# A minibinder at a leucine-rich sulfotransferase surface

A site that mixes exposed leucines with arginines and open loop backbone poses a chemical problem: a partner must cover the nonpolar surface without stranding the polar groups beside it. The target here, a sulfotransferase from Rubrobacteraceae, presented such a site to a helical minibinder of 83 residues.

Target sequence: MALVPARLDALLLRDRRRGCTARPYGGPPEGRRRDPPRLRDVVVYPPLVGDRLGRLLGGLHLDLARGDHRRTVFLAGTGRSGTTWLSGLVNHDRLYRNVFEPFHPGKVGALRGFRSKQYLRPDDRREEFLYPARRVLSGEVRSFWTDRGGALLARRRLVKDVRANLMLGWMADNFPGMPIVLLVRHPGAVVSSRLALEWRDNLDETMEQKELVEDHLLPMEAEILASTEPFERHLFLWCIDNYVPLKQFRPGGLHLCFYENLLLDPETELRRLFGFIGRDFDEGVLRRIGRPSPTSRRETRGDHDAEGWGRGTTGRQLERASEILGLFGLDRVYGEGATPDPSGARALMATGSA

Starting binder: MTEREKGQILFDAMWGEIKKYPNDLKLFYEIMEAPDSKERFKDVIFQLLDEIFIFMGIPFTDEEKEKVAKILYEIAMEVYKSQ

Co-folded model of the target and the binder:
């Protein structure tokens, strides 16, 4: 007789054992073509009954496009730029399997070899980075951390990550056909949000990456290494995260999206975004505008008032912000006003390469 | 309960989730309409059972997965034909 009834009993019915327990296998299966789940990566739930089975299944995402990174849209932005909100707009109709921040080395074991703000040259072919990234971007990685709602059945993936900005050129070069969207938000809003949330800056760890400094940061290195004030250090991180992909992409090589422009003219901006990612625009997305993401904090929304720099920003801090943005040429993107200048961003972008 | 009756309970839970959303329902029909519907559906069930192992700690052998997939495919085809 098949073993299916005993296994289904363990899944479907809450039952007291009569000295017969569903036997665990003697360790995980081996030799599968994809990486099998490891026991230490397994979260054990109590046996399910009826409606609990429905709740379990509602949290699962069966990926019909495993092995194909071209079915992924990659949404990037430095932390606190509104990427979770934008991902909700992109996935307003539940077309996508959501993949939440897979490049978190402390939360996703497959990525433990990555730094928190990993820089990779576009032509880097080292398998220690390519293999885990391929698994993520082709839909082979799954966990409670990464799989946060979405469709039960999906032929597409939406990967959203706040730790990947310094790898976007590398992703474009090694994973062609995957659309990359970069969300940029006013530096004052991002920095004030990080300070209010008491985020540690990882600027020193970021600057330990010799290839990053050699390729992009030599002119600014002395100023970066001299910074001690949390405001300035977070601003440098914002600058690095947005400067590097701008320098690596020509206009049109990724979709550049500004948080403030999404608020001011959402239909125009979302039509451009949907066109870039190969989707027809769906007016249903407009009914979703204005809803804060589940990751928004009420206290952080009050910290980035009308002019973008927040009420607690001193005149000295504003002078330093102008100087720091100027070192990167990012003052052409966020100058005196609270809204971005997209032509300033295009002026920073690569020409004829990428 | 019989194997079929247990399979029906599992399928009904899946079906309840699938029919909530137009895109999921569309994909279900695309799977069942395909000339290789049995193989496509089997791939779906294998993923489901692998996820159950990840989240519940309930392992299935490949032989067990094949049997579950066969039972569920018969049920799914009946539902598909009734729509």
């Amino acid at each position: 007789m098949a073993l299916v009834p005993a296994r289904l009993d363990a899944l479907l019915l809450r039952d007291r054992r009569r000295g017969c327990t569903a036997r665990p296998y003697g360790g995980p299966p081996e030799g599968r073509r994809r990486d099998p789940p490891r026991l230490r990566d397994v979260v054990v739930y109590p046996p399910l009954v009826g409606d609990r089975l429905g709740r379990l299944l509602g949290g699962l995402h069966l990926d019909l496009a495993r092995g194909d990174h071209r079915r992924t849209v990659f949404l990037a932005g430095t932390g606190r730029s509104g990427t979770t909100w934008l991902s909700g707009l992109v996935n307003h109709d539940r077309l996508y399997r959501n993949v939440f921040e897979p490049f978190h080395p402390g939360k996703v074991g497959a990525l433990r070899g990555f730094r928190s703000k990993q820089y990779l040259r576009p032509d880097d072919r080292r398998e220690e980075f390519l293999y885990p990234a391929r698994r993520v971007l082709s839909g082979e990685v799954r966990s409670f951390w990464t799989d946060r709602g979405g469709a039960l059945l999906a032929r597409r993936r939406l990967v959203k990550d706040v730790r990947a900005n310094l790898m976007l050129g590398w992703m474009a070069d090694n994973f062609p056909g995957m659309p990359i969207v970069l969300l940029v938000r006013h530096p004052g809003a991002v920095v004030s949000s990080r300070l209010a949330l008491e985020w540690r800056d990882n600027l020193d760890e970021t600057m330990e990456q010799k290839e990053l400094v050699e390729d992009h940061l030599l002119p600014m290195e002395a100023e970066i290494l001299a910074s001690t004030e949390p405001f300035e250090r977070h601003l440098f991180l914002w600058c690095i995260d947005n400067y590097v992909p701008l320098k690596q992409f020509r206009p049109g090589g990724l979709h550049l999206c500004f948080y403030e422009n999404l608020l001011l003219d959402p239909e125009t901006e979302l039509r451009r975004l949907f066109g870039f990612i190969g989707r027809d625009f769906d007016e249903g997305v407009l009914r979703r505008i204005g809803r804060p993401s589940p990751t928004s904090r009420r206290e952080t929304r009050g910290d980035h008032d009308a002019e973008g720099w927040g009420r607690g920003t001193t005149g000295r801090q504003l002078e330093r912000a102008s100087e720091i943005l100027g070192l990167f040429g990012l003052d052409r993107v966020y100058g005196e006003g609270a809204t971005p200048d997209p032509s300033g961003a295009r002026a920073l972008m690569a020409t004829g390469s990428a | 309960m019989t194997e079929r009756e247990k399979g029906q309970i599992l399928f009904d839970a899946m079906w309840g989730e699938i029919k909530k959303y137009p895109n999921d329902l569309k994909l279900f029909y695309e799977i069942m309409e395909a000339p290789d519907s049995k193989e496509r559906f089997k791939d779906v069930i294998f993923q489901l059972l692998d996820e159950i192992f990840i989240f519940m700690g309930i392992p299935f052998t490949d032989e067990e997965k094949e049997k579950v997939a066969k039972i569920l495919y018969e049920i799914a085809m009946e539902v598909y034909k009734s729509q």

All structures and outcomes below were computed, and no affinity was measured. Each variant carried swaps in the binder and was compared with the working design, the best one up to that point.

## The second and first helices

The first swap, L27N, replaced a helix 2 leucine that lay against target L64, L153, A154 and R155. Computed binding held level, and leucine was retained. Asparagine still touched L64 and R155, and formed hydrogen bonds to R155 and the backbone of L153, so polar bonding may have offset the reduced nonpolar contact.

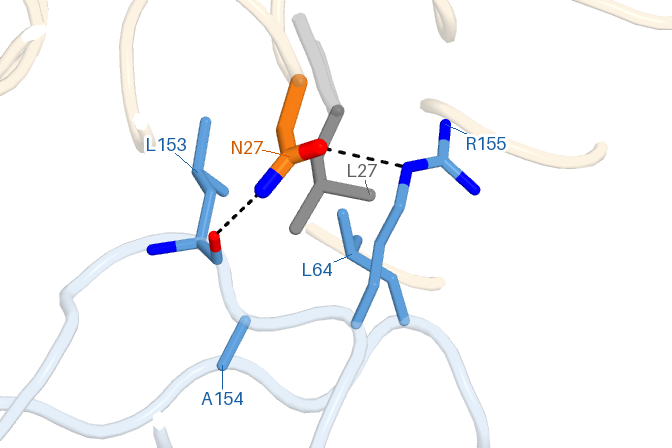
L27N beside target L64, L153, A154 and R155, with the old side chain gray, the new one orange and target residues blue. Dashes in these pictures mark polar contacts in a single prediction; the text follows the consensus of the predictions, so the two can differ.

In helix 1, K6I removed a lysine that ran along target P5, L8 and L12, hydrogen-bonded to the P5 backbone and paired with D9. The result was a predicted loss. No reliable bound arrangement emerged, but a short, branched hydrocarbon presumably could not replace lysine's combination of reach and charge.

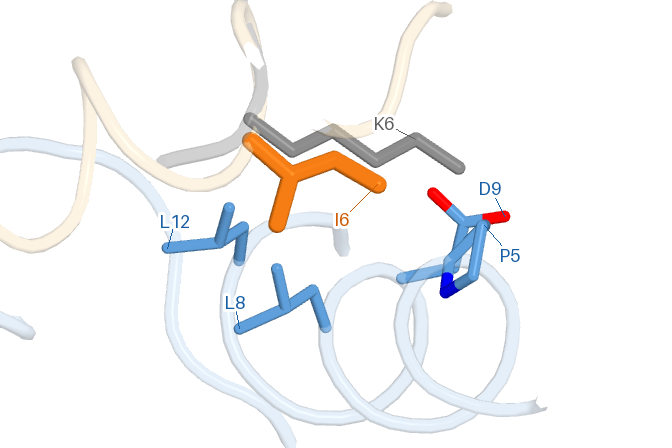
K6I, overlaid on the earlier pose, with target P5, L8, D9 and L12.

## Along the third helix

F53M exchanged an aromatic ring resting on target L39 for a flexible thioether. Predicted binding was essentially unchanged. Methionine found no lasting partner, suggesting that the ring's contact had contributed little.

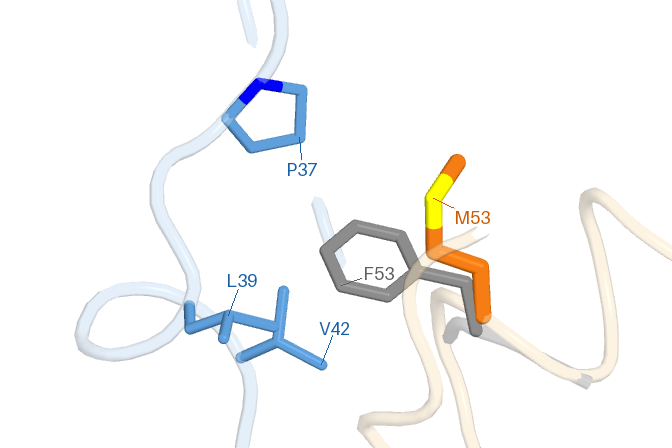
F53M near target P37, L39 and V42.

D50Q neutralized an aspartate that formed a salt bridge with target R34. This made no appreciable difference to computed binding. Glutamine had no persistent contact with the target, and the original ion pair may have been worth little in competition with water.

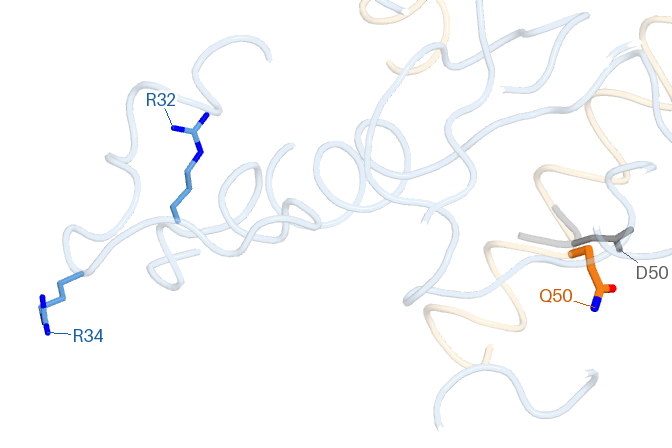
D50Q with target R32 and R34.

Q47R altered a glutamine that touched target L62 and R66 and hydrogen-bonded to the D63 backbone. The prediction again stayed level, leaving the starting sequence as the working design. Arginine preserved the backbone bond and reached target L64, although its charge lay near R66, possibly cancelling any benefit.

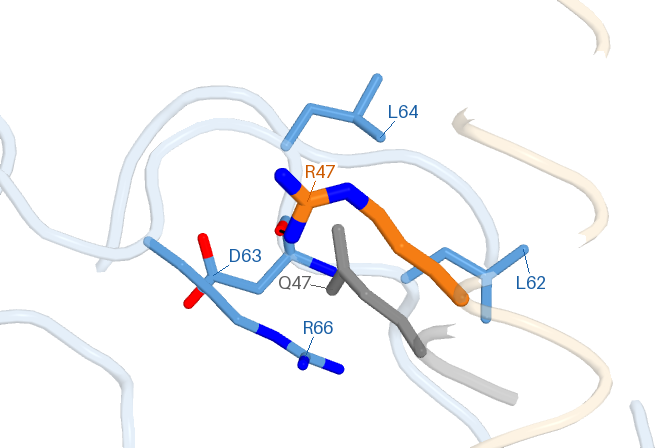
Q47R among target L62, D63, L64 and R66.

## Connecting loops and nonpolar contacts

Y21N/V68I changed a loop tyrosine leaning on target R94 and a helix 4 valine touching target V4. Computed binding went up, and both swaps entered the working design. N21 hydrogen-bonded to the R94 backbone, I68 maintained the V4 contact, and binder D24 gained packing against target L152. The new bond was a plausible contributor, but neither swap was tested alone.

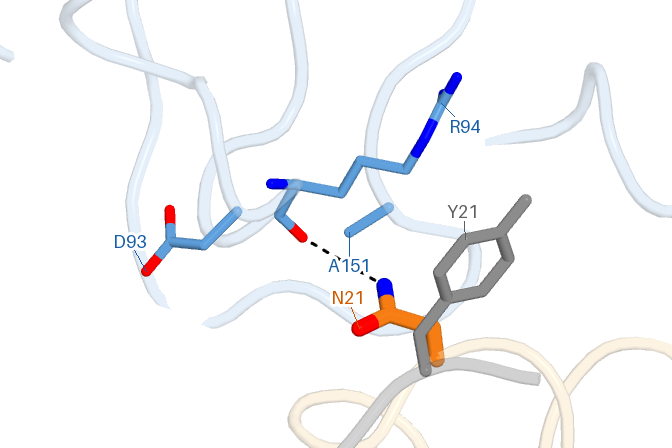
Y21N beside target D93, R94 and A151.

In L10S/V44I, a helix 1 leucine contacting target L11 became serine, while a helix 3 valine that only grazed target L62, L64 and L153 was enlarged. A large predicted loss followed, and the variant could not be placed on the target with confidence. Serine may have removed necessary nonpolar surface, or isoleucine may have crowded its neighbors.

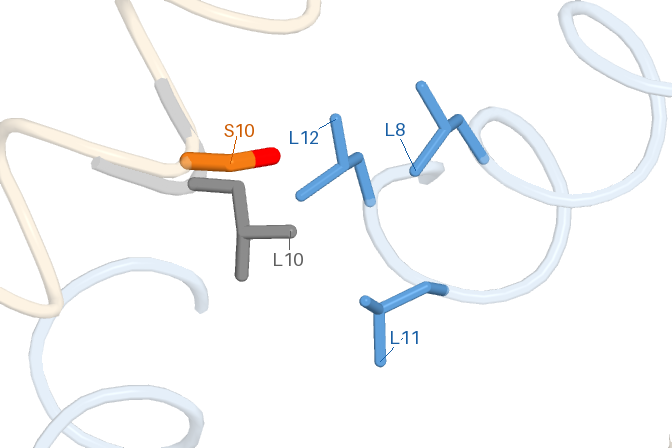
L10S, superimposed on the earlier pose, with target L8, L11 and L12.

N21E/F60Q replaced two loop residues, the asparagine bonded to the target's R94 backbone and a phenylalanine lying against target R7. Computed binding went down sharply. With no dependable complex to inspect, disruption of the backbone bond and loss of aromatic packing both remained possible causes.

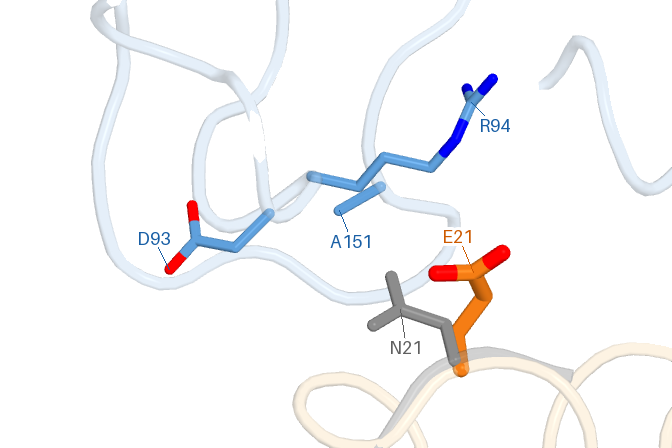
N21E, placed on the earlier pose, with target D93, R94 and A151.

I31R/F55Y put a charge where isoleucine had brushed target L64 and added a hydroxyl to the ring contacting target L60 and F144. The predicted loss was large, and the binding geometry was unresolved. Either polar group could have been costly to shield from water among nonpolar neighbors, but their effects could not be separated.

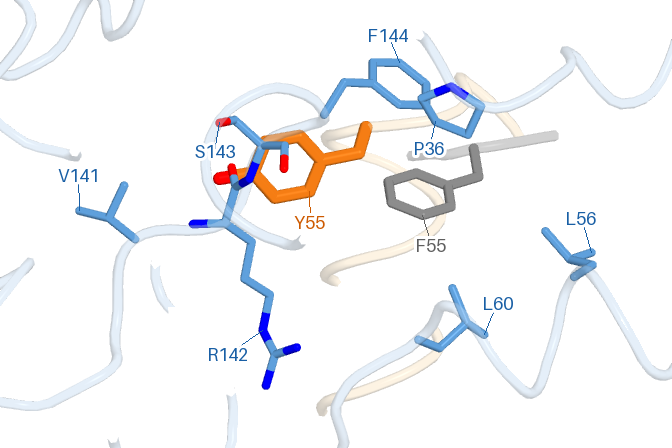
F55Y, overlaid on the earlier pose, with target residues including L56, L60, R142 and F144.

## The far end of the first helix

A13V enlarged an alanine that sat against target L53. Computed binding went down. Valine met target L57 instead, while binder E17 lost contact with target G54 and binder E64 with target V4. Although binder M56 gained target R52, the pattern suggested that the branched side chain had disturbed the seating of the helix.

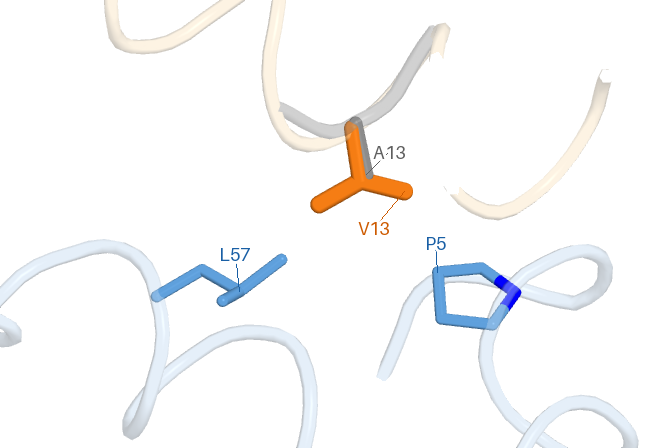
A13V with target P5 and L57, the old binder laid onto the new pose.

E17D shortened, by one methylene, a glutamate stretched across target G54, L57 and G58. Despite the conserved charge, it produced a large predicted loss. Aspartate only skimmed those residues, binder D24 lost its packing against target L152, and the backbone hydrogen bond between binder P59 and target R7 disappeared. Reach probably mattered here, and aspartate's lower helix propensity may have added to the cost.

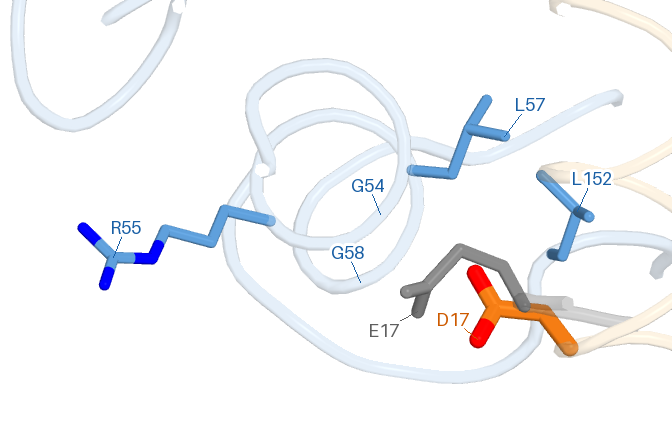
E17D near target G54, R55, L57, G58 and L152.

## Helices facing the target's loops

D24S changed a helix 2 aspartate that contacted target L152 and L153 and hydrogen-bonded to their backbone. The swap brought a predicted gain and joined Y21N/V68I in the working design. Serine kept the bond and packing to L153, while binder I31 and V44 settled against target L64 and L153, respectively. A small neutral hydroxyl was probably cheaper to bury than a carboxylate and may have allowed a closer approach.

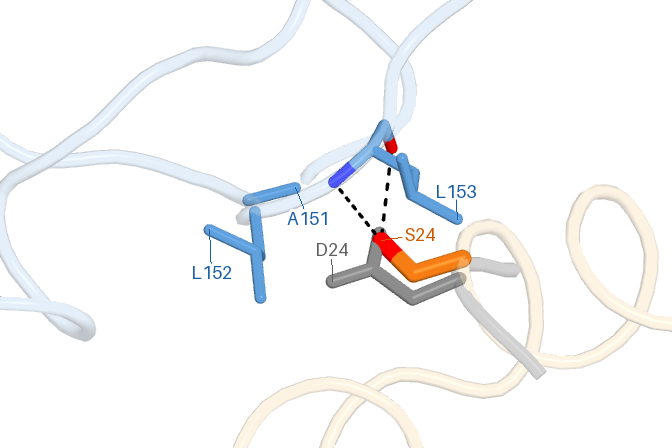
D24S beside target A151, L152 and L153.

E51A truncated a helix 3 glutamate that touched target L60 and formed a salt bridge with target R142, while also lying near target D147. Computed binding went up substantially, and the swap was carried forward. Alanine retained the L60 contact, binder F55 and V44 gained packing against target R142 and L62, respectively, and binder N21 added a bond to the target's G150 backbone. Some packing was lost at binder A13 and I68. Removing a bulky acid from beside a leucine and another acid apparently outweighed those losses and the salt bridge.

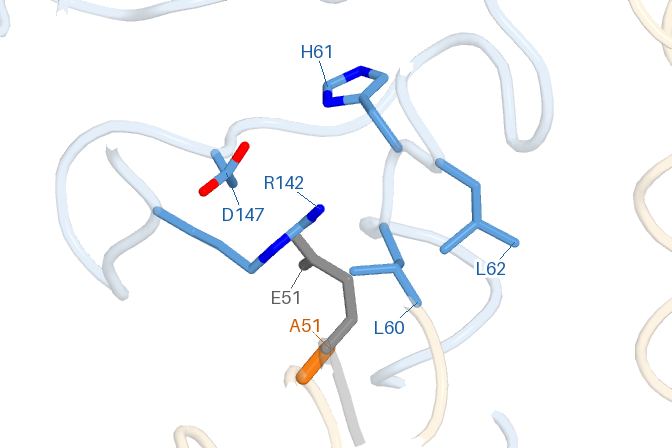
E51A with target L60, H61, L62, R142 and D147.

I31K introduced lysine in place of the helix 2 isoleucine that now rested on target L64. The variant showed a predicted loss and was set aside. Lysine still touched L64 but brought its charge near target R155, while binder V44 and L48 lost contact with target L153 and L62, respectively. Repulsion and loosened packing were likely causes, consistent with the earlier variant containing I31R.

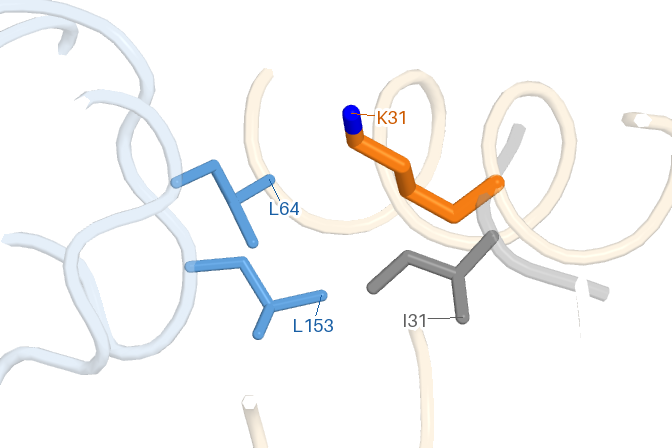
I31K next to target L64 and L153.

## The interface as a whole

The best design carried Y21N/D24S/E51A/V68I. It showed a large predicted gain over the start, with a confidently modelled interface.

Final binder: MTEREKGQILFDAMWGEIKKNPNSLKLFYEIMEAPDSKERFKDVIFQLLDAIFIFMGIPFTDEEKEKIAKILYEIAMEVYKSQ

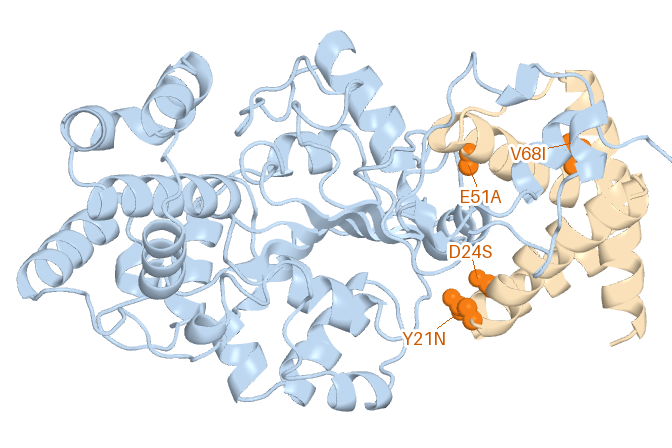
The final complex, with the target pale blue, the binder pale orange and side chains that differ from the start as orange spheres.

The predictions favored nonpolar coverage of the target's leucines, supplied by binder L10, I31, V44, L48, F55 and M56, though most of these were not tested singly. Helix 1 fared best with lysine at position 6, paired with target D9, a small alanine at 13, and the full length of glutamate at 17. Against the target's loop backbone, compact neutral hydrogen-bonding groups were preferred: serine at binder position 24 and, less certainly, asparagine at 21, which arrived together with I68. Position 51 favored alanine over glutamate, even at the expense of a salt bridge.

Binder positions 27, 47, 50 and 53 tolerated the swaps tried. The predictions argued against positive charge at 31, added bulk at 13, shortening at 17, and acids at 24 and 51. More polar residues at 10, 55 and 60 also warranted caution, although that evidence came only from paired swaps.